# Substitutions in a nanobody against an Rrf2 family regulator

The target is an Rrf2 family transcriptional regulator from Bacteroidota.

Target sequence: MFSKTFGYALRAATHVAIHGKDGKKVGLQELSQSLDIPHHFLGKIMQDLVRHGILDSIKGPSGGFYANNATDGTPVLDILKITDGSLIFSQCALGIKRCNAANPCPLHNDFAVCRDGMLQALSEKTIGMLAAQVESGDAYLAR

Starting nanobody: QVQLQESGGGLVQAGGSLRLSCAASGNISSIGSMGWYRQAPGKEREFVAAIARDGLTAYADSVKGRFTISRDNAKNTVYLQMNSLKPEDTAVYYCASLASGYWGQGTQVTVSS

The site spans helices and loops, mainly target Asn69 to Pro75 and Gln120 to Gln133. The starting binder's CDR1 and CDR2 loops meet target Glu124, CDR2 also covers target Met129, CDR3 lies against target Gly73 and Pro75, and the framework reaches target Asn69 and Lys21.

Numbering is sequential along each chain, and residues belong to the binder unless marked as the target's. All structures and binding changes here are computed, not measured. Each design modifies the template, meaning the best design so far.

## Ser30Asn

Problem: If we introduce Ser30Asn, should we expect the binder to improve?

Solution: No, expect no meaningful change. In CDR1, Ser30 has no steady contact and asparagine only brushes target Gln120, apparently too lightly to matter. The template stays.

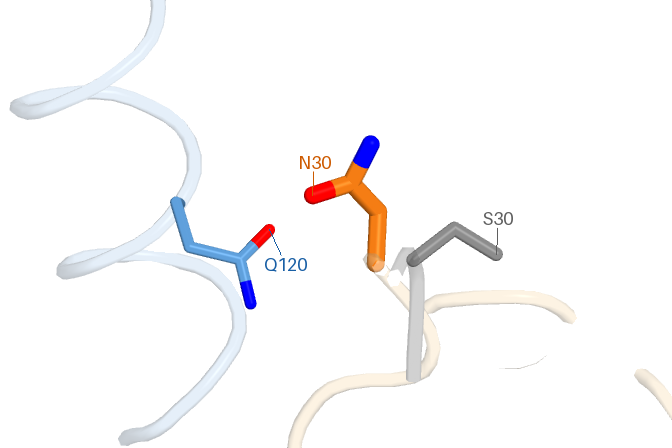
Ser30Asn near target Gln120, with the old side chain gray, the new one orange and the target blue. In every panel, a dashed line is a polar contact in that particular model; the discussion ignores those that don't recur across predictions.

## Ser30Arg, Ala52Trp and Leu56Gly

Problem: How would you describe the impact of Ser30Arg, Ala52Trp and Leu56Gly on binding?

Solution: Strongly negative, by prediction. Ser30 is free, but in CDR2, Ala52 and Leu56 both rest on target Met129. The variant has no reliable pose. Tryptophan may crowd this hydrophobic patch while glycine uncovers it, though no single substitution can be blamed.

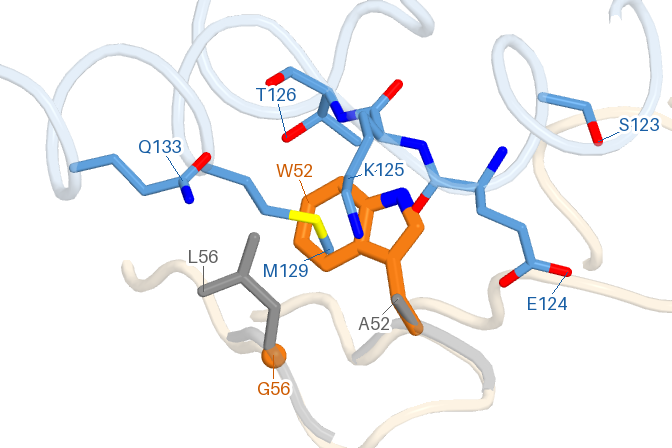
Ala52Trp and Leu56Gly laid onto the template's pose, near target Lys125, Met129 and Gln133.

## Asp54Tyr and Leu56Trp

Problem: True or false: relative to the template, Asp54Tyr with Leu56Trp would favor binding.

Solution: False; the pair is predicted to disfavor it heavily. Tyrosine cannot keep Asp54's salt bridge to target Lys125, and tryptophan may be too bulky for leucine's place beside it. The new contacts cannot be modelled reliably.

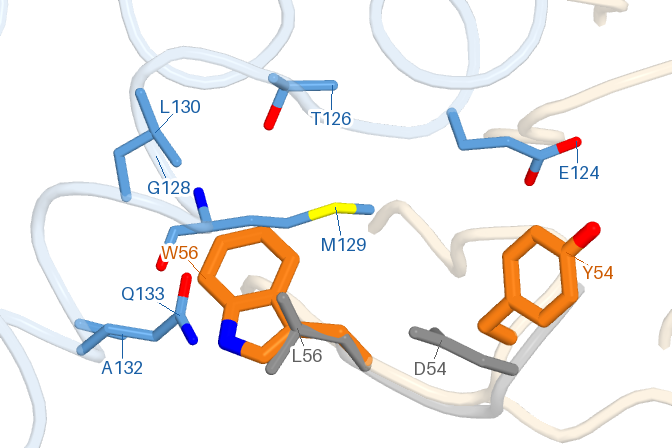
Asp54Tyr and Leu56Trp laid onto the template's pose, near target Met129 and Gln133.

## Ile31Leu and Arg53Lys

Problem: Would Ile31Leu with Arg53Lys be a gain or a loss for binding?

Solution: A predicted gain, and this becomes the template. Ile31 grazes target Gln120 and Glu124, while Arg53 holds that glutamate by a salt bridge and a backbone hydrogen bond. Neither replacement keeps a steady contact, so local interactions do not explain the gain.

A shift in pose may: Ser33 adds hydrogen bonds to target Glu124. At target Asn69, framework Glu46 trades packing for a hydrogen bond and Phe47 loses its backbone bond. Asp61 also leaves the like-charged target Asp22.

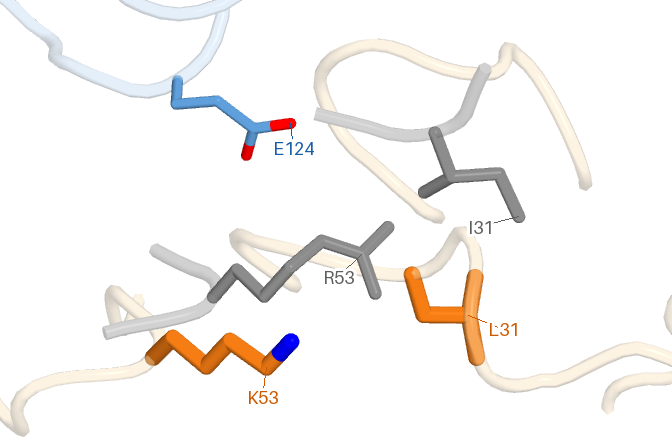
Ile31Leu and Arg53Lys near target Glu124.

## Gly32His and Ala99Thr

Problem: If we swap in Gly32His and Ala99Thr, does the binder hold onto the target any differently?

Solution: Yes, its predicted hold is far weaker. Gly32 in CDR1 only skims target Glu124, whereas histidine hydrogen-bonds to it and also presses on target Gln120. In CDR3, position 99 moves from target Glu124 to Pro75 and Ser123. Meanwhile, Glu46 and Ser62 lose hydrogen bonds to target Asn69, so the added bulk may seat the binder less well.

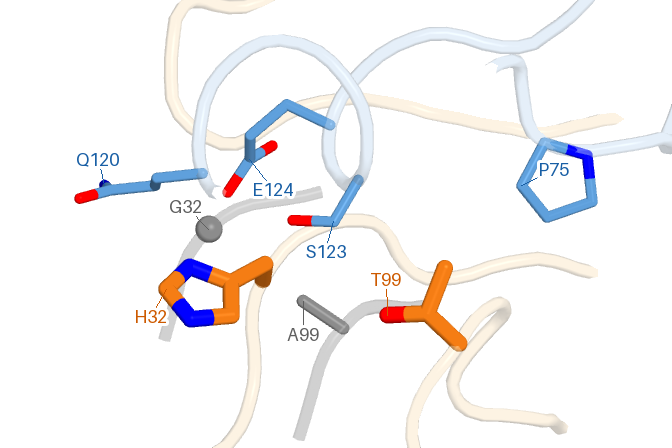
Gly32His and Ala99Thr near target Pro75, Gln120, Ser123 and Glu124.

## Ala99Glu

Problem: Can you tell how binding shifts, if at all, with Ala99Glu?

Solution: Predicted binding shifts sharply downward. Ala99 sits against target Glu124, so glutamate probably brings both crowding and charge repulsion. No dependable pose emerges.

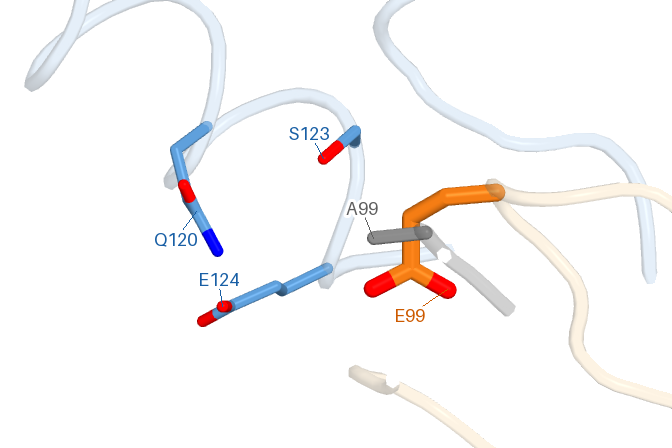
Ala99Glu near target Gln120, Ser123 and Glu124.

## Leu56Tyr and Leu98Asn

Problem: If we introduce Leu56Tyr and Leu98Asn, should we expect improvement?

Solution: No, expect a steep decline. Leu56 lies on target Met129 and Gln133, and Leu98 in CDR3 lightly touches target Ser123, Glu124 and Thr126. A larger ring or a polar amide may suit these places poorly, but the variant's placement is uncertain.

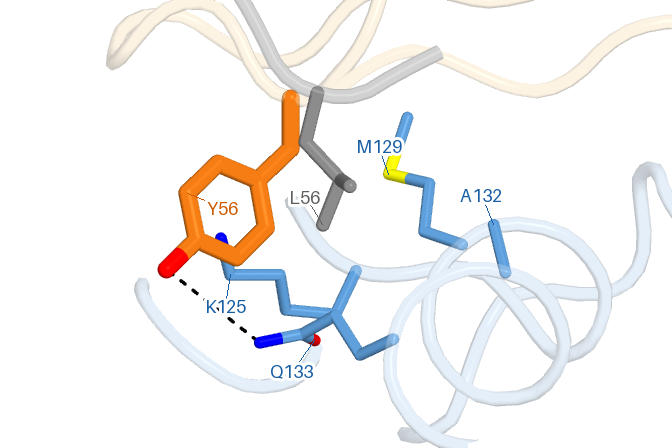
Leu56Tyr near target Met129 and Gln133.

## Ser33Asn and Ala99Leu

Problem: How would you describe the impact of Ser33Asn and Ala99Leu on binding?

Solution: Very negative, the prediction suggests. Both original residues fit against target Glu124, with Ser33 hydrogen-bonding to it. Larger side chains plausibly block that close approach, although there is no trustworthy pose to confirm it.

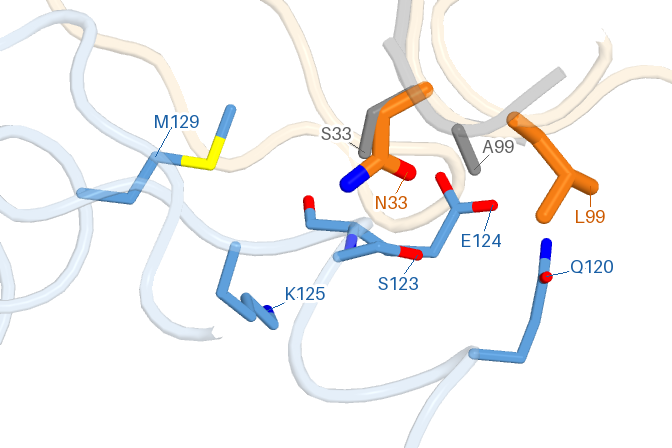
Ser33Asn and Ala99Leu laid onto the template's pose, near target Ser123 and Glu124.

## Tyr59Trp and Leu98Tyr

Problem: True or false: relative to the template, Tyr59Trp with Leu98Tyr would favor binding.

Solution: False; predicted binding is far worse. Tyr59 in CDR2 just reaches target Asp72, and Leu98 is also only lightly engaged. Such faint contacts do not explain the loss, and the bulkier variant has no clear pose.

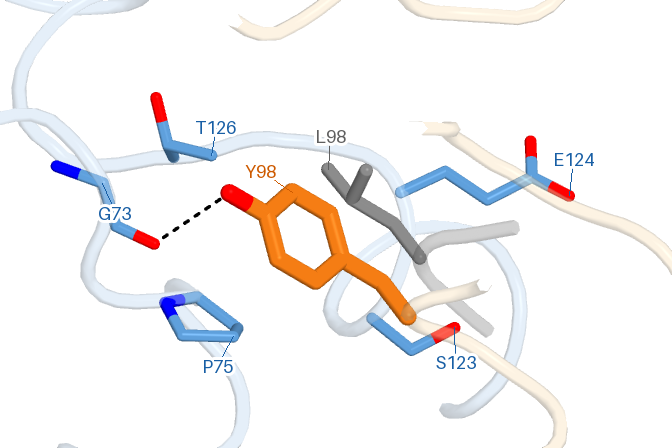
Leu98Tyr near target Gly73, Pro75 and Ser123.

## Leu56Val

Problem: Would Leu56Val be a gain or a loss for binding?

Solution: Neither one, as modelled. Valine keeps leucine's packing against target Met129 and Gln133, suggesting that a shorter aliphatic side chain suffices. The template retains leucine.

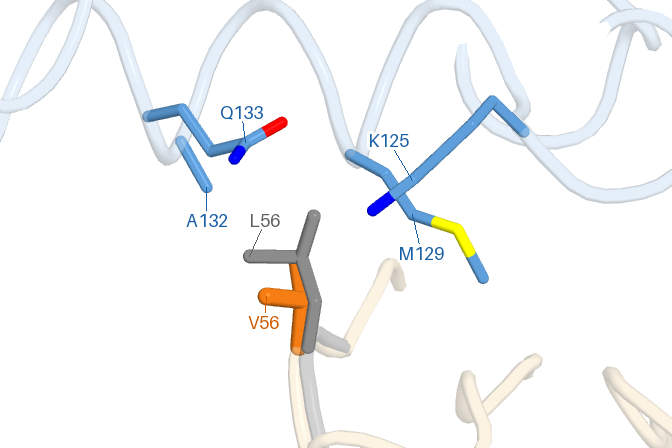
Leu56Val near target Met129 and Gln133.

## Gly32Ser

Problem: If we swap in Gly32Ser, does the binder hold on any differently?

Solution: Yes, it is expected to lose some hold. Serine leans on target Glu124, which glycine hardly meets. Ser62 loses its hydrogen bond to target Asn69, and Asp61 nears target Asp22. Even a small side chain here seems to disturb the fit.

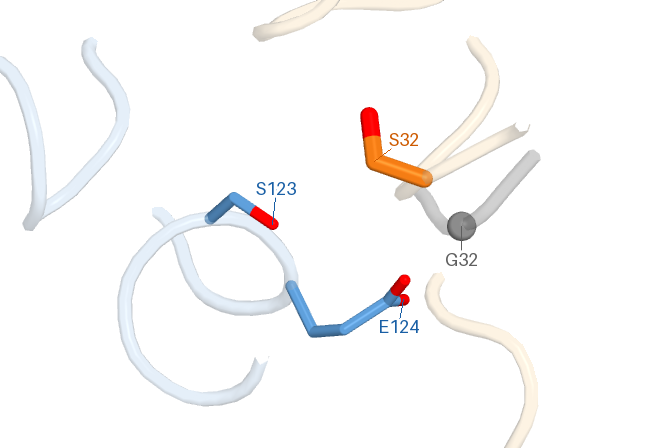
Gly32Ser near target Ser123 and Glu124, with the old binder laid onto the new pose.

## Leu31Asp, Leu98Glu and Ala99Glu

Problem: How does binding shift, if at all, with Leu31Asp, Leu98Glu and Ala99Glu?

Solution: It shifts far downward in the prediction. Leu31 has no stable contact, but positions 98 and 99 border target Glu124, which probably repels added acids. The pose is unresolved, and Ala99Glu alone already gives a large loss.

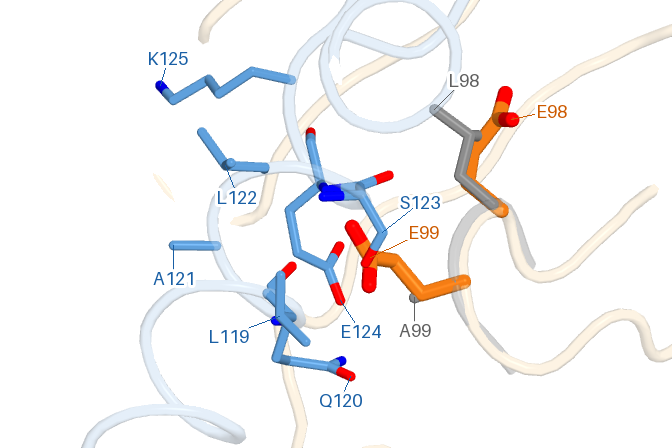
Leu98Glu and Ala99Glu laid onto the template's pose, near target Ser123 and Glu124.

## Gly32Leu, Ser33Lys and Ala99Gly

Problem: If we introduce Gly32Leu, Ser33Lys and Ala99Gly, should we expect improvement?

Solution: No, expect a large decline. All three positions adjoin target Glu124. Lysine offers a complementary charge, but bulk in CDR1 may disrupt Ser33's hydrogen bonding site, while glycine removes Ala99's methyl group. Without a credible pose, the causes remain uncertain.

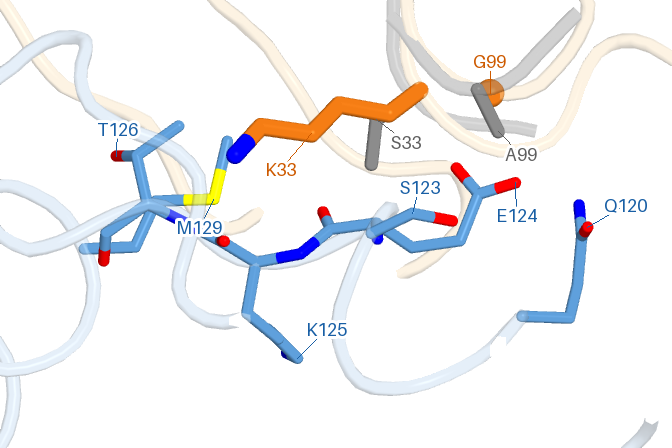
Ser33Lys and Ala99Gly laid onto the template's pose, near target Ser123 and Glu124.

## Ile51Val, Leu56Met and Tyr59Asp

Problem: How would you describe the impact of Ile51Val, Leu56Met and Tyr59Asp on binding?

Solution: Positive, by prediction, and all three CDR2 substitutions enter the template. Flexible methionine keeps leucine's contacts with target Met129 and Gln133 and adds target Lys125. Positions 51 and 59 still only graze target Met129 and Asp72, respectively.

The pose shifts, bringing backbone hydrogen bonds from Gly32 to target Glu124 and from Ser33 to target Ser123. Ser33 gives up a side-chain bond to target Glu124, Glu46 returns to packing on target Asn69, and Asp61 moves away from target Asp72. The backbone pairing may help, but no substitution can be credited alone.

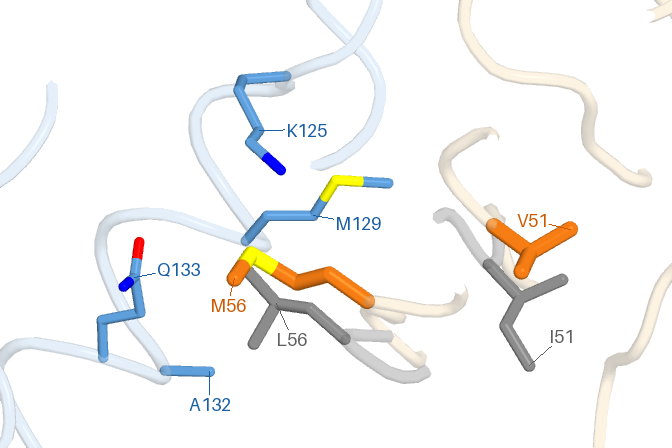
Ile51Val and Leu56Met near target Lys125, Met129 and Gln133.

## Ser33Ile and Lys53Tyr

Problem: True or false: relative to the template, Ser33Ile with Lys53Tyr would favor binding.

Solution: False; it is predicted to disfavor binding greatly. Both original residues now bond to target Glu124 through their backbones. Branched or aromatic replacements may obstruct this, though the variant cannot be placed with confidence.

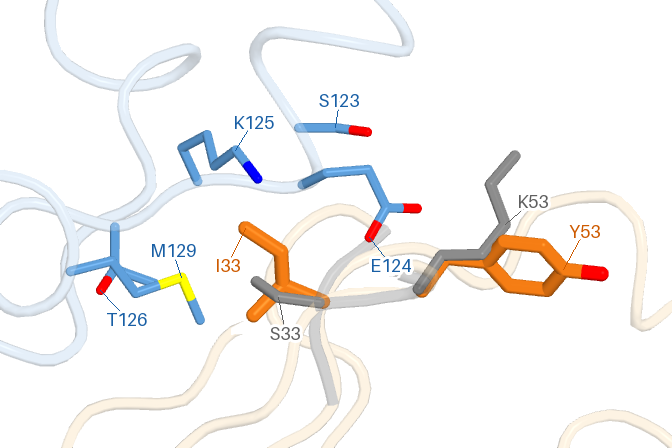
Ser33Ile and Lys53Tyr laid onto the template's pose, near target Ser123 and Glu124.

## Ser33Ala

Problem: Would Ser33Ala be a gain or a loss for binding?

Solution: A computed gain, and it joins the template. Alanine keeps the backbone pairing with target Ser123 and the packing on target Glu124, though not the backbone bond to that glutamate. Serine's hydroxyl has no target partner in this pose, so removing it may spare the cost of burying a polar group.

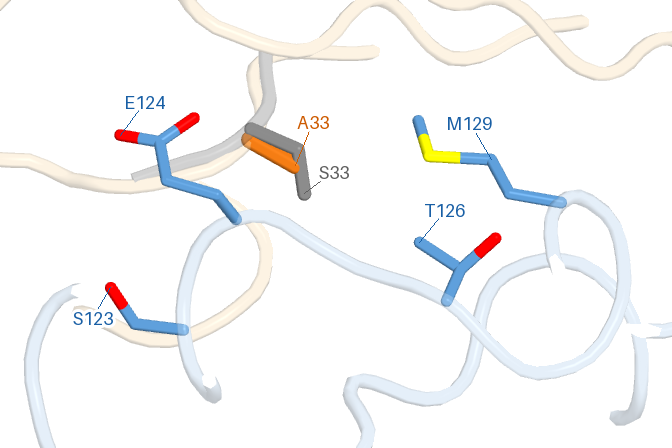
Ser33Ala near target Ser123 and Glu124.

## Gly32Asn

Problem: If we swap in Gly32Asn, does the binder hold on any differently?

Solution: Yes, its modelled hold weakens. Glycine's backbone bond to target Glu124 gives way to packing on target Ser123, and Ala33 loses its pairing with that serine. Lys53 replaces Ala52 in packing on target Glu124. Again, a side chain here appears to displace the loop.

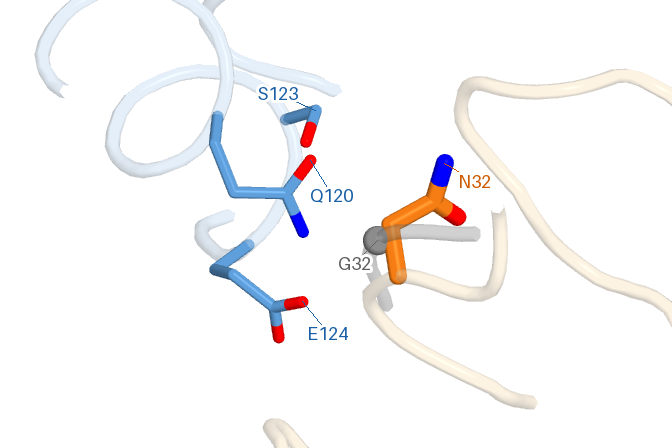
Gly32Asn near target Gln120, Ser123 and Glu124.

## Ser30Tyr

Problem: Can you tell how binding shifts, if at all, with Ser30Tyr?

Solution: Predicted binding shifts downward. Serine and tyrosine both merely brush target Gln120. Leu98 loses its packing on target Gly73, but the local contacts offer no explanation.

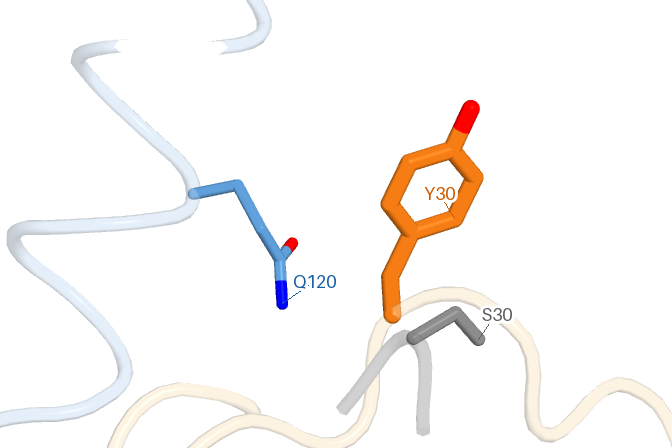
Ser30Tyr near target Gln120.

## The resulting design

The best design carries Ile31Leu, Ser33Ala, Ile51Val, Arg53Lys, Leu56Met and Tyr59Asp. It has a confidently modelled interface and is predicted to bind far better than the start.

Final sequence: QVQLQESGGGLVQAGGSLRLSCAASGNISSLGAMGWYRQAPGKEREFVAAVAKDGMTADADSVKGRFTISRDNAKNTVYLQMNSLKPEDTAVYYCASLASGYWGQGTQVTVSS

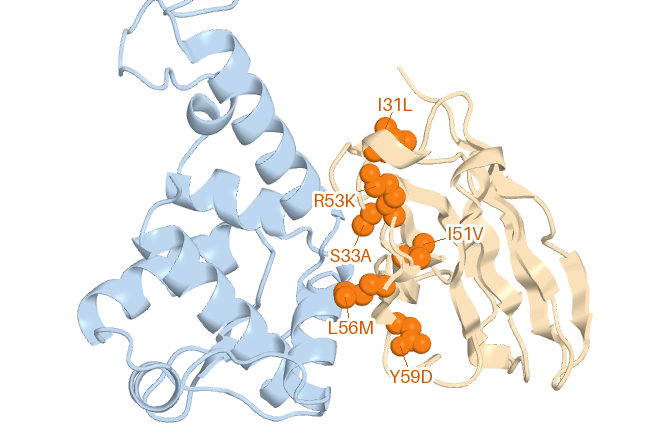
The final complex, with the target pale blue, the binder pale orange and the substituted side chains as orange spheres.

## What this target wants

The predictions favor a close backbone approach to target Ser123 and Glu124, with glycine at binder position 32 and alanine at 33. Ala99 fits against target Pro75 and Ser123, beside Leu98 on target Gly73 and Pro75.

Around target Met129, they favor small Ala52 and Ala58 and a nonaromatic hydrophobic residue at 56: methionine in the best design, with leucine and valine comparable to each other earlier. Framework Glu46 and Phe47 meet target Asn69, and Asp61 forms a salt bridge with target Lys21, although these three, like Ala58, are never varied.

The predictions argue against side chains at 32, tyrosine at 30 and glutamate at 99. Bulk at 33, 52 or 99, aromatics at 56 and replacements of Leu98 also look unfavorable, though that evidence comes mostly from combined substitutions.